Side-chain replacements in a minibinder against a Hymenobacter Uma2 family endonuclease

A phenylalanine set among charged residues on a helix marks this site on the target, a Uma2 family endonuclease from Hymenobacter. Beside it lie strands bearing hydrophobic and polar side chains.

Target sequence, possibly one domain of the protein: MAGPSRLHQDYSGNIFGEVRQHLKGQPCRVYHAPFDVRLTTGGANGDAQIQTVVQPDICVVCDPAKLDDRGCLGAPDWIVEILSPGTVGRDTKIKFDLYEESGVAEYWIVFSGEKMMAAFLLDGGQYRLAGEYYTPGPIPVGTLPGLALEWSEVFAGT

Starting binder, 94 residues: MSEEVKKKFNYLATRLYLELPLGFRGPGSIRKYLMTGDPSFFSPEKKDLDKEEVKELIEETEKFLEEYEKETGDSDSEEIKVLKRMLEAAKKLL

Modelled complex:
Amino acid sequence: MAGPSRLHQDYSGNIFGEVRQHLKGQPCRVYHAPFDVRLTTGGANGDAQIQTVVQPDICVVCDPAKLDDRGCLGAPDWIVEILSPGTVGRDTKIKFDLYEESGVAEYWIVFSGEKMMAAFLLDGGQYRLAGEYYTPGPIPVGTLPGLALEWSEVFAGT
Amino acid sequence: MSEEVKKKFNYLATRLYLELPLGFRGPGSIRKYLMTGDPSFFSPEKKDLDKEEVKELIEETEKFLEEYEKETGDSDSEEIKVLKRMLEAAKKLL
């Protein structure tokens, strides 16, 4: 099975590195795939609960009670998914709905082929598009207010 | 726009935003079309779509636009124009 493209790896590494450096000495932790995140949905009104396991490209977890030997149990504060060029698929929509229902506070969809990304913030149980970033400049991280990533650093390639 | 109308607008625009790259060359081309109205950026490519879900979303968006115009007289603000372009692009996926 083919692994992620070099471009995907470059962008993942760029984001992870900036976030990890920012989080030094802070309680939040950043992880990259493979890293299991176990999300539970349903259960309202007597409906059965459903557990879904995802391996996001990057996630940030600020509540240490959610971390165990197997990864993250419950919603991370921030999830980043990096899409291969031209591959916005049905899986992206399913994950969007899953992360929204699970309570993931911030969700980034990174479009590697177009060198752009969309940031969504959870507001009253519904994601709101906080911004689209497709040119040089700061990309604010809503869940980490002291952090903004530079678009040029996120999308740097070798 | 009232709080409830903003929530409905946000829902429709967000769901359309997710569907369009599924059926087009990706978000770069779609974004340029939505911002400019220039059809030269409009180059749909079929992707993995649930066409019944897209039809439903189109119907909901049409109803929202009709009711919003009746209540406010607004059919020309930039955000409404963008939503109309999203709607027209989504129709071409079918």
């Amino acid at each position: 099975m083919a692994g992620p493209s070099r471009l995907h790896q470059d962008y993942s590494g760029n984001i992870f590195g900036e976030v990890r450096q920012h989080l030094k000495g802070q309680p939040c932790r950043v992880y990259h795939a493979p890293f299991d995140v176990r999300l539970t949905t349903g259960g309202a009104n007597g409906d059965a609960q459903i557990q879904t396991v995802v391996q996001p490209d990057i996630c940030v977890v600020c509540d240490p009670a959610k971390l165990d030997d197997r990864g993250c149990l419950g919603a991370p504060d921030w999830i980043v998914e990096i899409l291969s060029p031209g591959t916005v698929g049905r899986d992206t929509k399913i994950k969007f709905d899953l992360y929204e229902e699970s309570g993931v506070a911030e969700y980034w969809i990174v479009f590697s082929g177009e060198k752009m990304m969309a940031a969504f913030l959870l507001d009253g149980g519904q994601y709101r598009l906080a911004g689209e970033y497709y040119t040089p400049g700061p990309i604010p991280v809503g869940t980490l207010p002291g952090l903004a990533l530079e678009w040029s650093e996120v999308f740097a390639g070798t | 726009m009232s709080e409830e109308v903003k929530k409905k607008f946000n829902y429709l625009a967000t769901r359309l935003y997710l569907e369009l790259p599924l059926g087009f060359r990706g978000p770069g081309s779609i974004r340029k079309y939505l911002m400019t109205g220039d059809p030269s950026f409009f180059s749909p490519e079929k992707k993995d779509l649930d066409k019944e879900e897209v039809k439903e979303l189109i119907e909901e968006t049409e109803k929202f636009l009709e009711e919003y115009e009746k209540e406010t007289g607004d059919s020309d603000s930039e955000e409404i124009k963008v939503l109309k372009r999203m709607l027209e692009a989504a129709k071409k996926l079918l």

All structures and effects described here are computed, not measured. Each variant is made from, and compared with, the best design so far, called the baseline.

Initially, the binder's first helix rests Thr14 and Leu18 on the target's Phe96, while its Arg15 and Glu19 pair with the target's Asp97 and Lys93. The second helix lies against the target's Phe111, Met116, Glu132 and Tyr134.

(1) Together, p.Lys7Leu and p.Arg31Glu give a large predicted loss. Binder Lys7 only grazes target Gln126, whereas Arg31, in the second helix, forms a salt bridge with Glu132 and both packs against and hydrogen-bonds to Tyr134. The variant has no reliable pose. Charge repulsion from Glu132 is plausible, but neither replacement is tested alone.

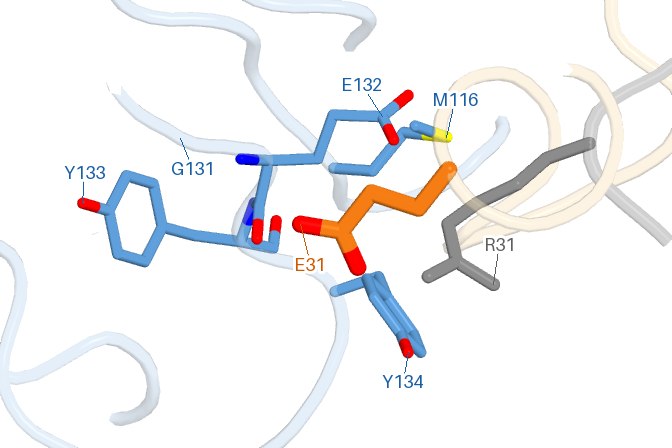
Replacement p.Arg31Glu, laid onto the baseline pose near target Met116, Glu132 and Tyr134, with the old side chain gray, the new one orange and target residues blue. Throughout, dashed lines are the polar contacts of just the one model drawn; the discussion ignores those that don't recur across predictions.

(2) With p.Asn10Tyr, the modelled interaction gets much weaker. Asn10, in the first helix, lightly brushes target Gln126 and Arg128. A bulky ring may not fit there, although no dependable pose emerges to show this.

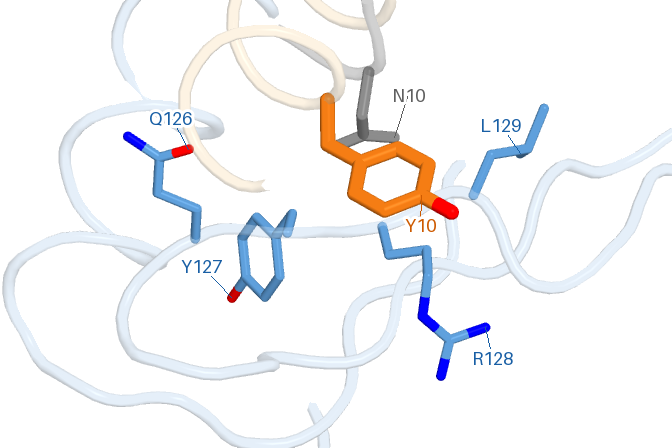
Replacement p.Asn10Tyr beside target Gln126, Tyr127, Arg128 and Leu129.

(3) The p.Arg31Val variant is a poorer predicted binder, and its placement is uncertain. Valine cannot reproduce arginine's polar bonds to target Glu132 and Tyr134, which this baseline may depend on.

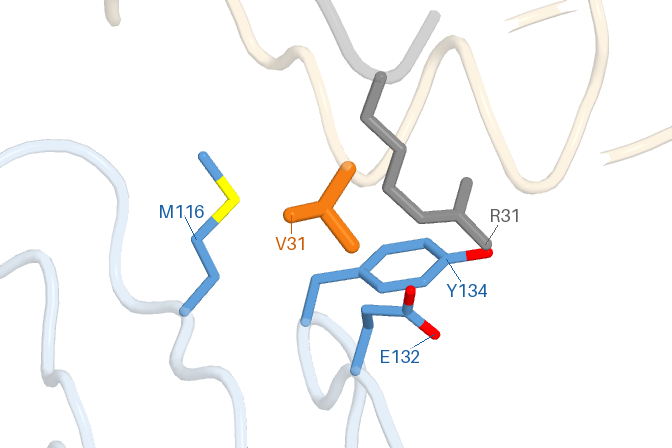
Replacement p.Arg31Val with target Met116, Glu132 and Tyr134.

(4) Replacement p.Arg31Gln is predicted to destabilize the complex greatly, again leaving the pose unresolved. Glutamine can donate hydrogen bonds but is shorter and uncharged, so polarity alone seems no substitute for arginine beside target Glu132 and Tyr134.

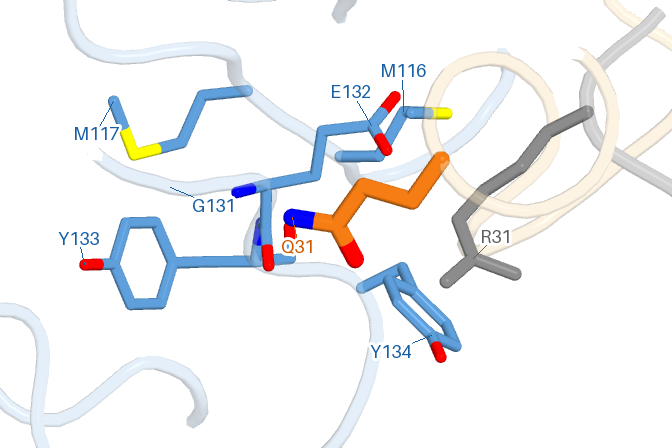
Replacement p.Arg31Gln, overlaid on the baseline pose near target Met116, Glu132 and Tyr134.

(5) Combining p.Pro27Tyr and p.Glu53Tyr leaves predicted binding about the same. Tyr27, in the second helix, keeps proline's contact with target Phe111 but not Met116. Tyr53, in the third helix, gives up a salt bridge to target Lys93. Binder Arg15 gains contacts with Phe96 and Glu100, while Arg31 trades its Glu132 salt bridge for packing on Met116. These changes may offset one another, and neither replacement is kept.

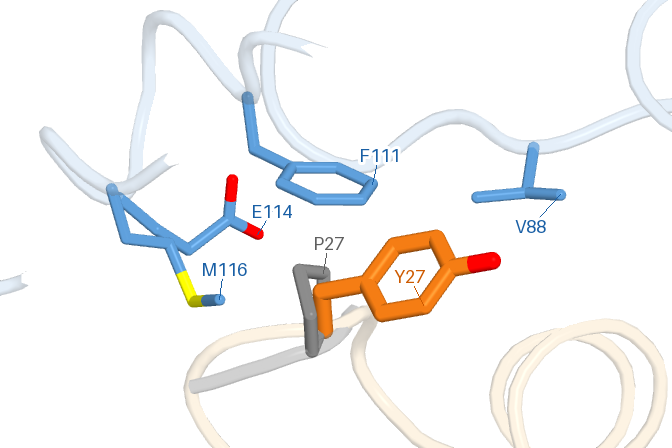
Replacement p.Pro27Tyr among target Val88, Phe111, Glu114 and Met116.

(6) A large predicted gain follows p.Pro21Ser, which enters the baseline. Pro21 packs against target Val88, whereas Ser21 lies on Phe111. Binder Leu22 also leaves Val88, and Tyr11 meets target Gln126. Binder Thr14 moves from Phe96 to Arg128 and hydrogen-bonds to the Leu129 backbone. Proline lacks the amide hydrogen used in helical bonding, so its removal may let the first helix settle against the target's strands.

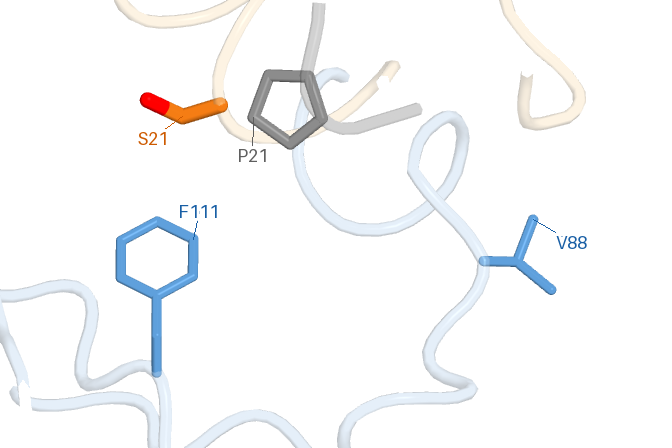
Replacement p.Pro21Ser with target Val88 and Phe111.

(7) Replacement p.Tyr11Lys makes little predicted difference and is not retained. The first-helix tyrosine packs on target Gln126, which lysine scarcely reaches. Binder Thr14 loses its Arg128 and Leu129 contacts, and Pro27 leaves Glu114. New hydrogen bonds from binder Asn10 to Gln126 and the Tyr127 backbone may compensate.

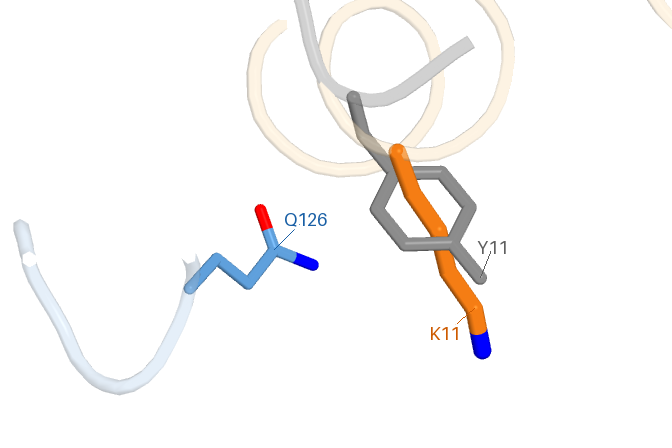
Replacement p.Tyr11Lys next to target Gln126.

(8) The modelled interaction gets stronger with p.Gly26Asp, and this variant becomes the baseline. Both residues, in the loop before the second helix, make only glancing contact with target Glu114. Binder Leu22 gains packing on Phe111, while binder Asp48 loses a salt bridge to Arg90. The contacts do not clearly explain the result; aspartate might stiffen the loop or cap the helix.

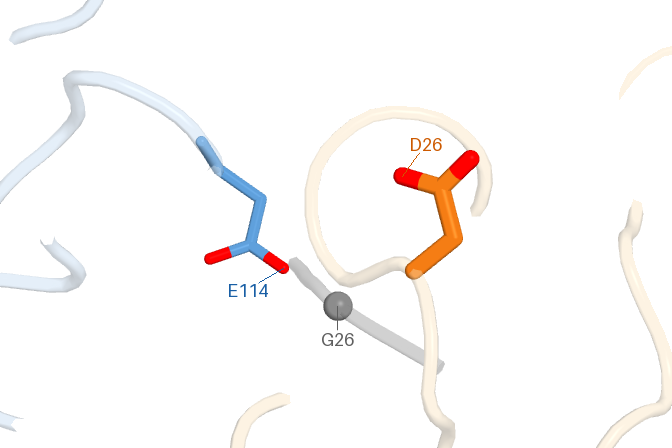
Replacement p.Gly26Asp near target Glu114.

(9) Introducing p.Leu18Tyr produces a predicted loss. Like leucine, the tyrosine packs from the first helix onto target Lys93 and Phe96, and it adds a hydrogen bond to Asp97. However, the pose shifts. Although binder Asn10 and Leu22 gain packing, Arg15 loses Phe96 and its salt bridges to Asp97 and Glu100. The larger ring apparently displaces more than it contributes.

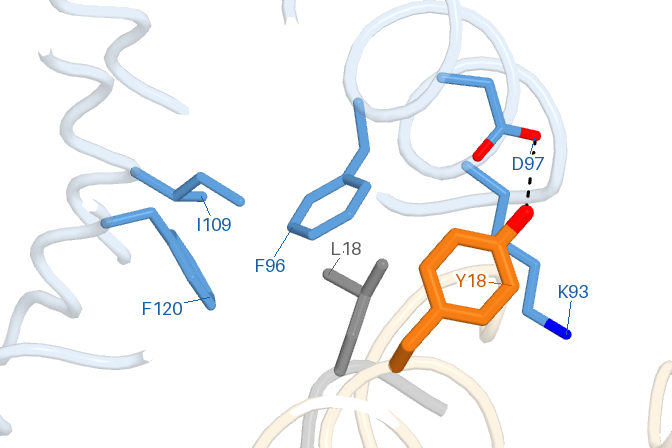
Replacement p.Leu18Tyr among target Lys93, Phe96, Asp97, Ile109 and Phe120.

(10) Predicted binding is essentially unchanged by p.Ser21Val, so serine stays. Either side chain packs on target Phe111, suggesting that the earlier gain owes more to removing proline than to adding a hydroxyl.

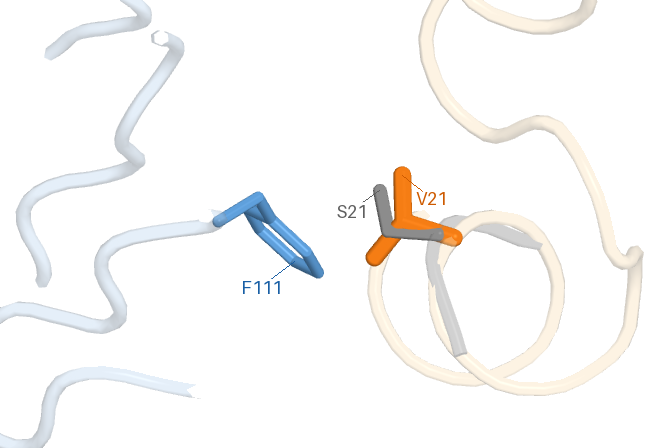
Replacement p.Ser21Val against target Phe111.

(11) The p.Arg31Leu variant is a much poorer predicted binder. In this baseline, Arg31 packs on target Glu132 and Tyr134 and hydrogen-bonds to the latter. Leucine keeps the packing but not the bond, and new contact between binder Asn10 and target Arg128 does not make up the difference. A hydrophobic replacement here seems insufficient on its own.

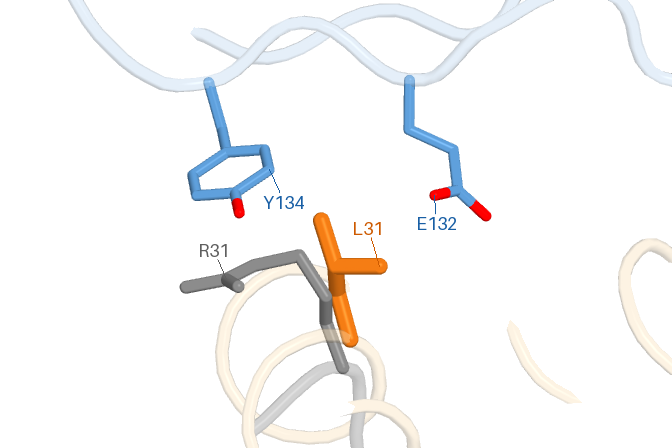
Replacement p.Arg31Leu with target Glu132 and Tyr134.

(12) Replacement p.Tyr17Ser is predicted to destabilize the complex. From the first helix, Tyr17 covers target Ala118, Phe120, Leu129 and Glu132. Serine preserves the hydrogen bond to Glu132 but none of this packing. Binder Leu18 also loses Lys93, and Arg31 its bond to Tyr134. The ring's coverage of the strands probably matters more than its hydroxyl.

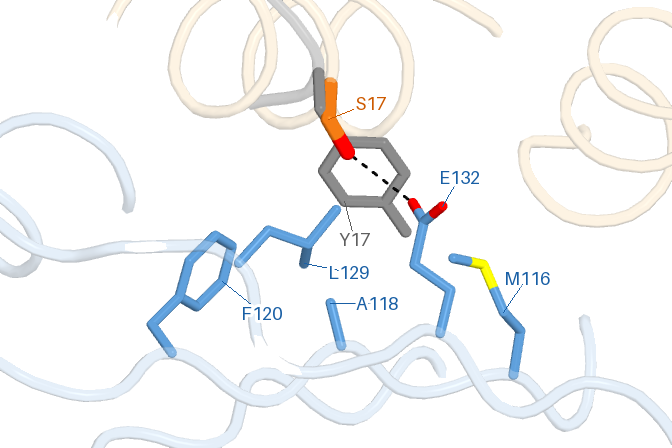
Replacement p.Tyr17Ser facing target Met116, Ala118, Phe120, Leu129 and Glu132.

(13) Paired, p.Gly28Val and p.Arg31Val yield a better predicted binder, and both join the baseline. Gly28, in the second helix, hardly contacts target Met116, whereas Val28 packs on Met116 and Tyr134. Val31 lacks arginine's hydrogen bond but packs on Met116, Glu132 and Tyr134. Binder Lys32 also reaches Tyr134, while Tyr17 loses its bond to Glu132. A continuous hydrophobic surface may now stand in for the polar contacts. Val31 alone is a predicted loss on an earlier baseline (variant 3) and Val28 is never tested alone, so the credit belongs to the pair.

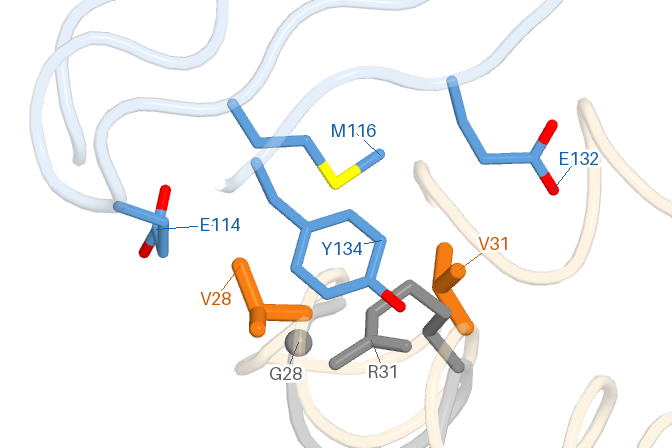
Replacements p.Gly28Val and p.Arg31Val with target Glu114, Met116, Glu132 and Tyr134.

(14) On the new baseline, p.Ser21Val is again neutral in the prediction and is not adopted. Valine packs on target Phe111 as serine does, with no evident benefit from its extra hydrophobic surface.

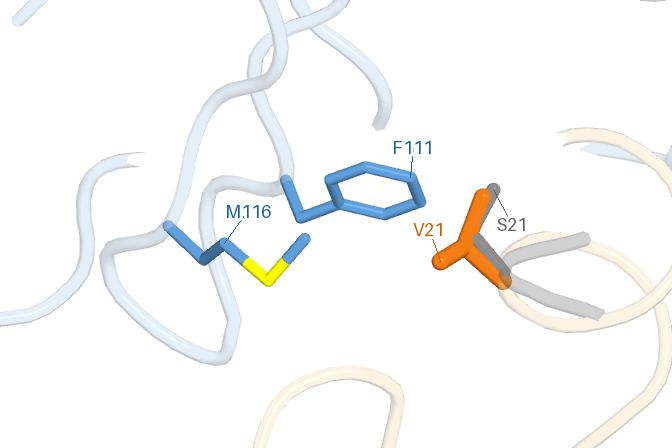
Replacement p.Ser21Val near target Phe111 and Met116.

(15) With p.Lys6Arg and p.Lys7Arg, the modelled interaction holds about level, and the lysines remain. Neither lysine, early in the first helix, contacts the target steadily, nor does Arg6. Arg7 hydrogen-bonds to the backbone of target Gly124, but such a peripheral bond may add little in competition with water.

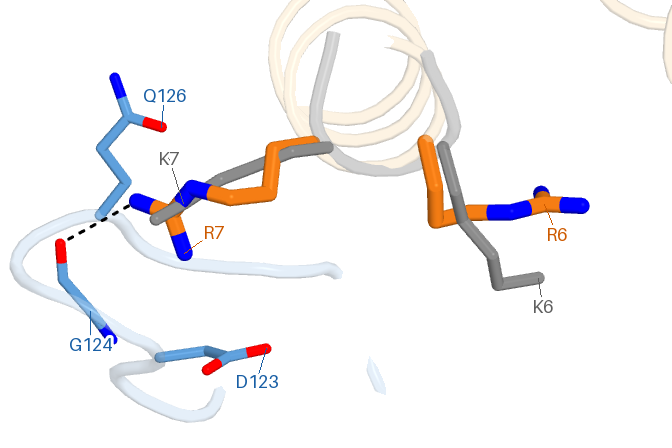
Replacements p.Lys6Arg and p.Lys7Arg near target Asp123, Gly124 and Gln126.

(16) The combination of p.Arg15Lys and p.Tyr17Phe brings no appreciable predicted change and is not carried forward. Lys15 keeps the salt bridge to target Asp97 but lacks arginine's contacts with Phe96 and Glu100. Phe17 still covers Ala118, Phe120 and Leu129 and adds packing on Glu132, while binder Thr14 reaches Tyr127. The hydroxyl appears dispensable, although opposing effects could be cancelling.

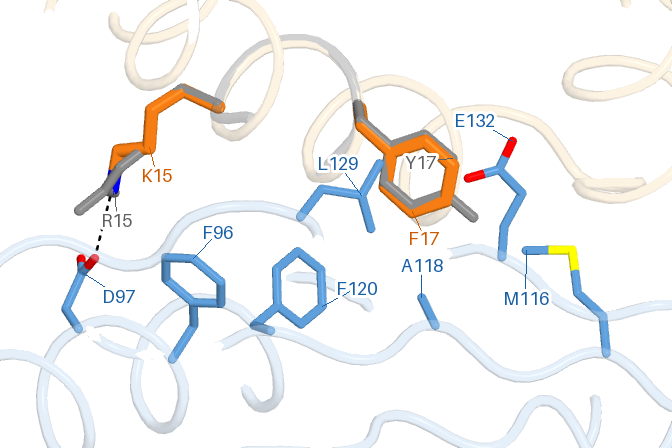
Replacements p.Arg15Lys and p.Tyr17Phe with target Phe96, Asp97, Ala118, Phe120, Leu129 and Glu132.

The best design overall is variant 13, carrying p.Pro21Ser, p.Gly26Asp, p.Gly28Val and p.Arg31Val. It is a much better predicted binder than the start, with a confidently modelled interface.

Final sequence: MSEEVKKKFNYLATRLYLELSLGFRDPVSIVKYLMTGDPSFFSPEKKDLDKEEVKELIEETEKFLEEYEKETGDSDSEEIKVLKRMLEAAKKLL

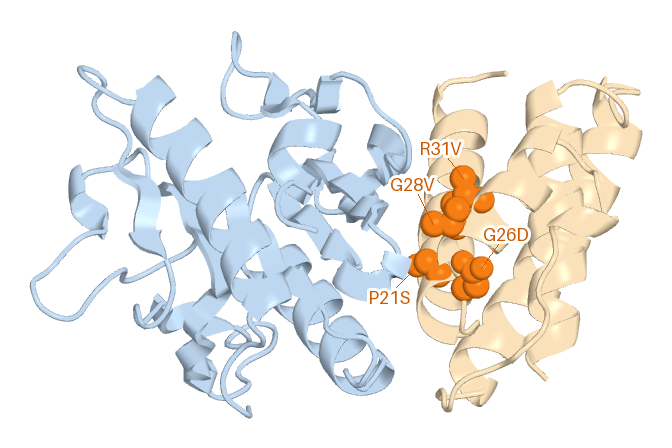
The final complex, with the target pale blue, the binder pale orange and side chains that differ from the start as orange spheres.

Against this target, the predictions favor a first helix that spans the Phe96 helix and the neighboring strands. Binder position 17 suits an aromatic ring over target Ala118, Phe120 and Leu129, and position 18 suits leucine against Lys93 and Phe96. Serine or valine serves at 21, lying with binder Leu22 on target Phe111, while binder Thr14 bonds to the Leu129 backbone. Complementary charges border this core, with binder Arg15 facing Asp97 and Glu100, and binder Glu19 and Glu53 facing Lys93, though their individual contributions are not isolated.

Around the second helix, the predictions favor aspartate over glycine at binder position 26, and valines together at 28 and 31 over target Met116 and Tyr134. They disfavor proline at 21, tyrosine at 10 or 18, serine at 17, and every tested replacement of Arg31 made while position 28 remains glycine.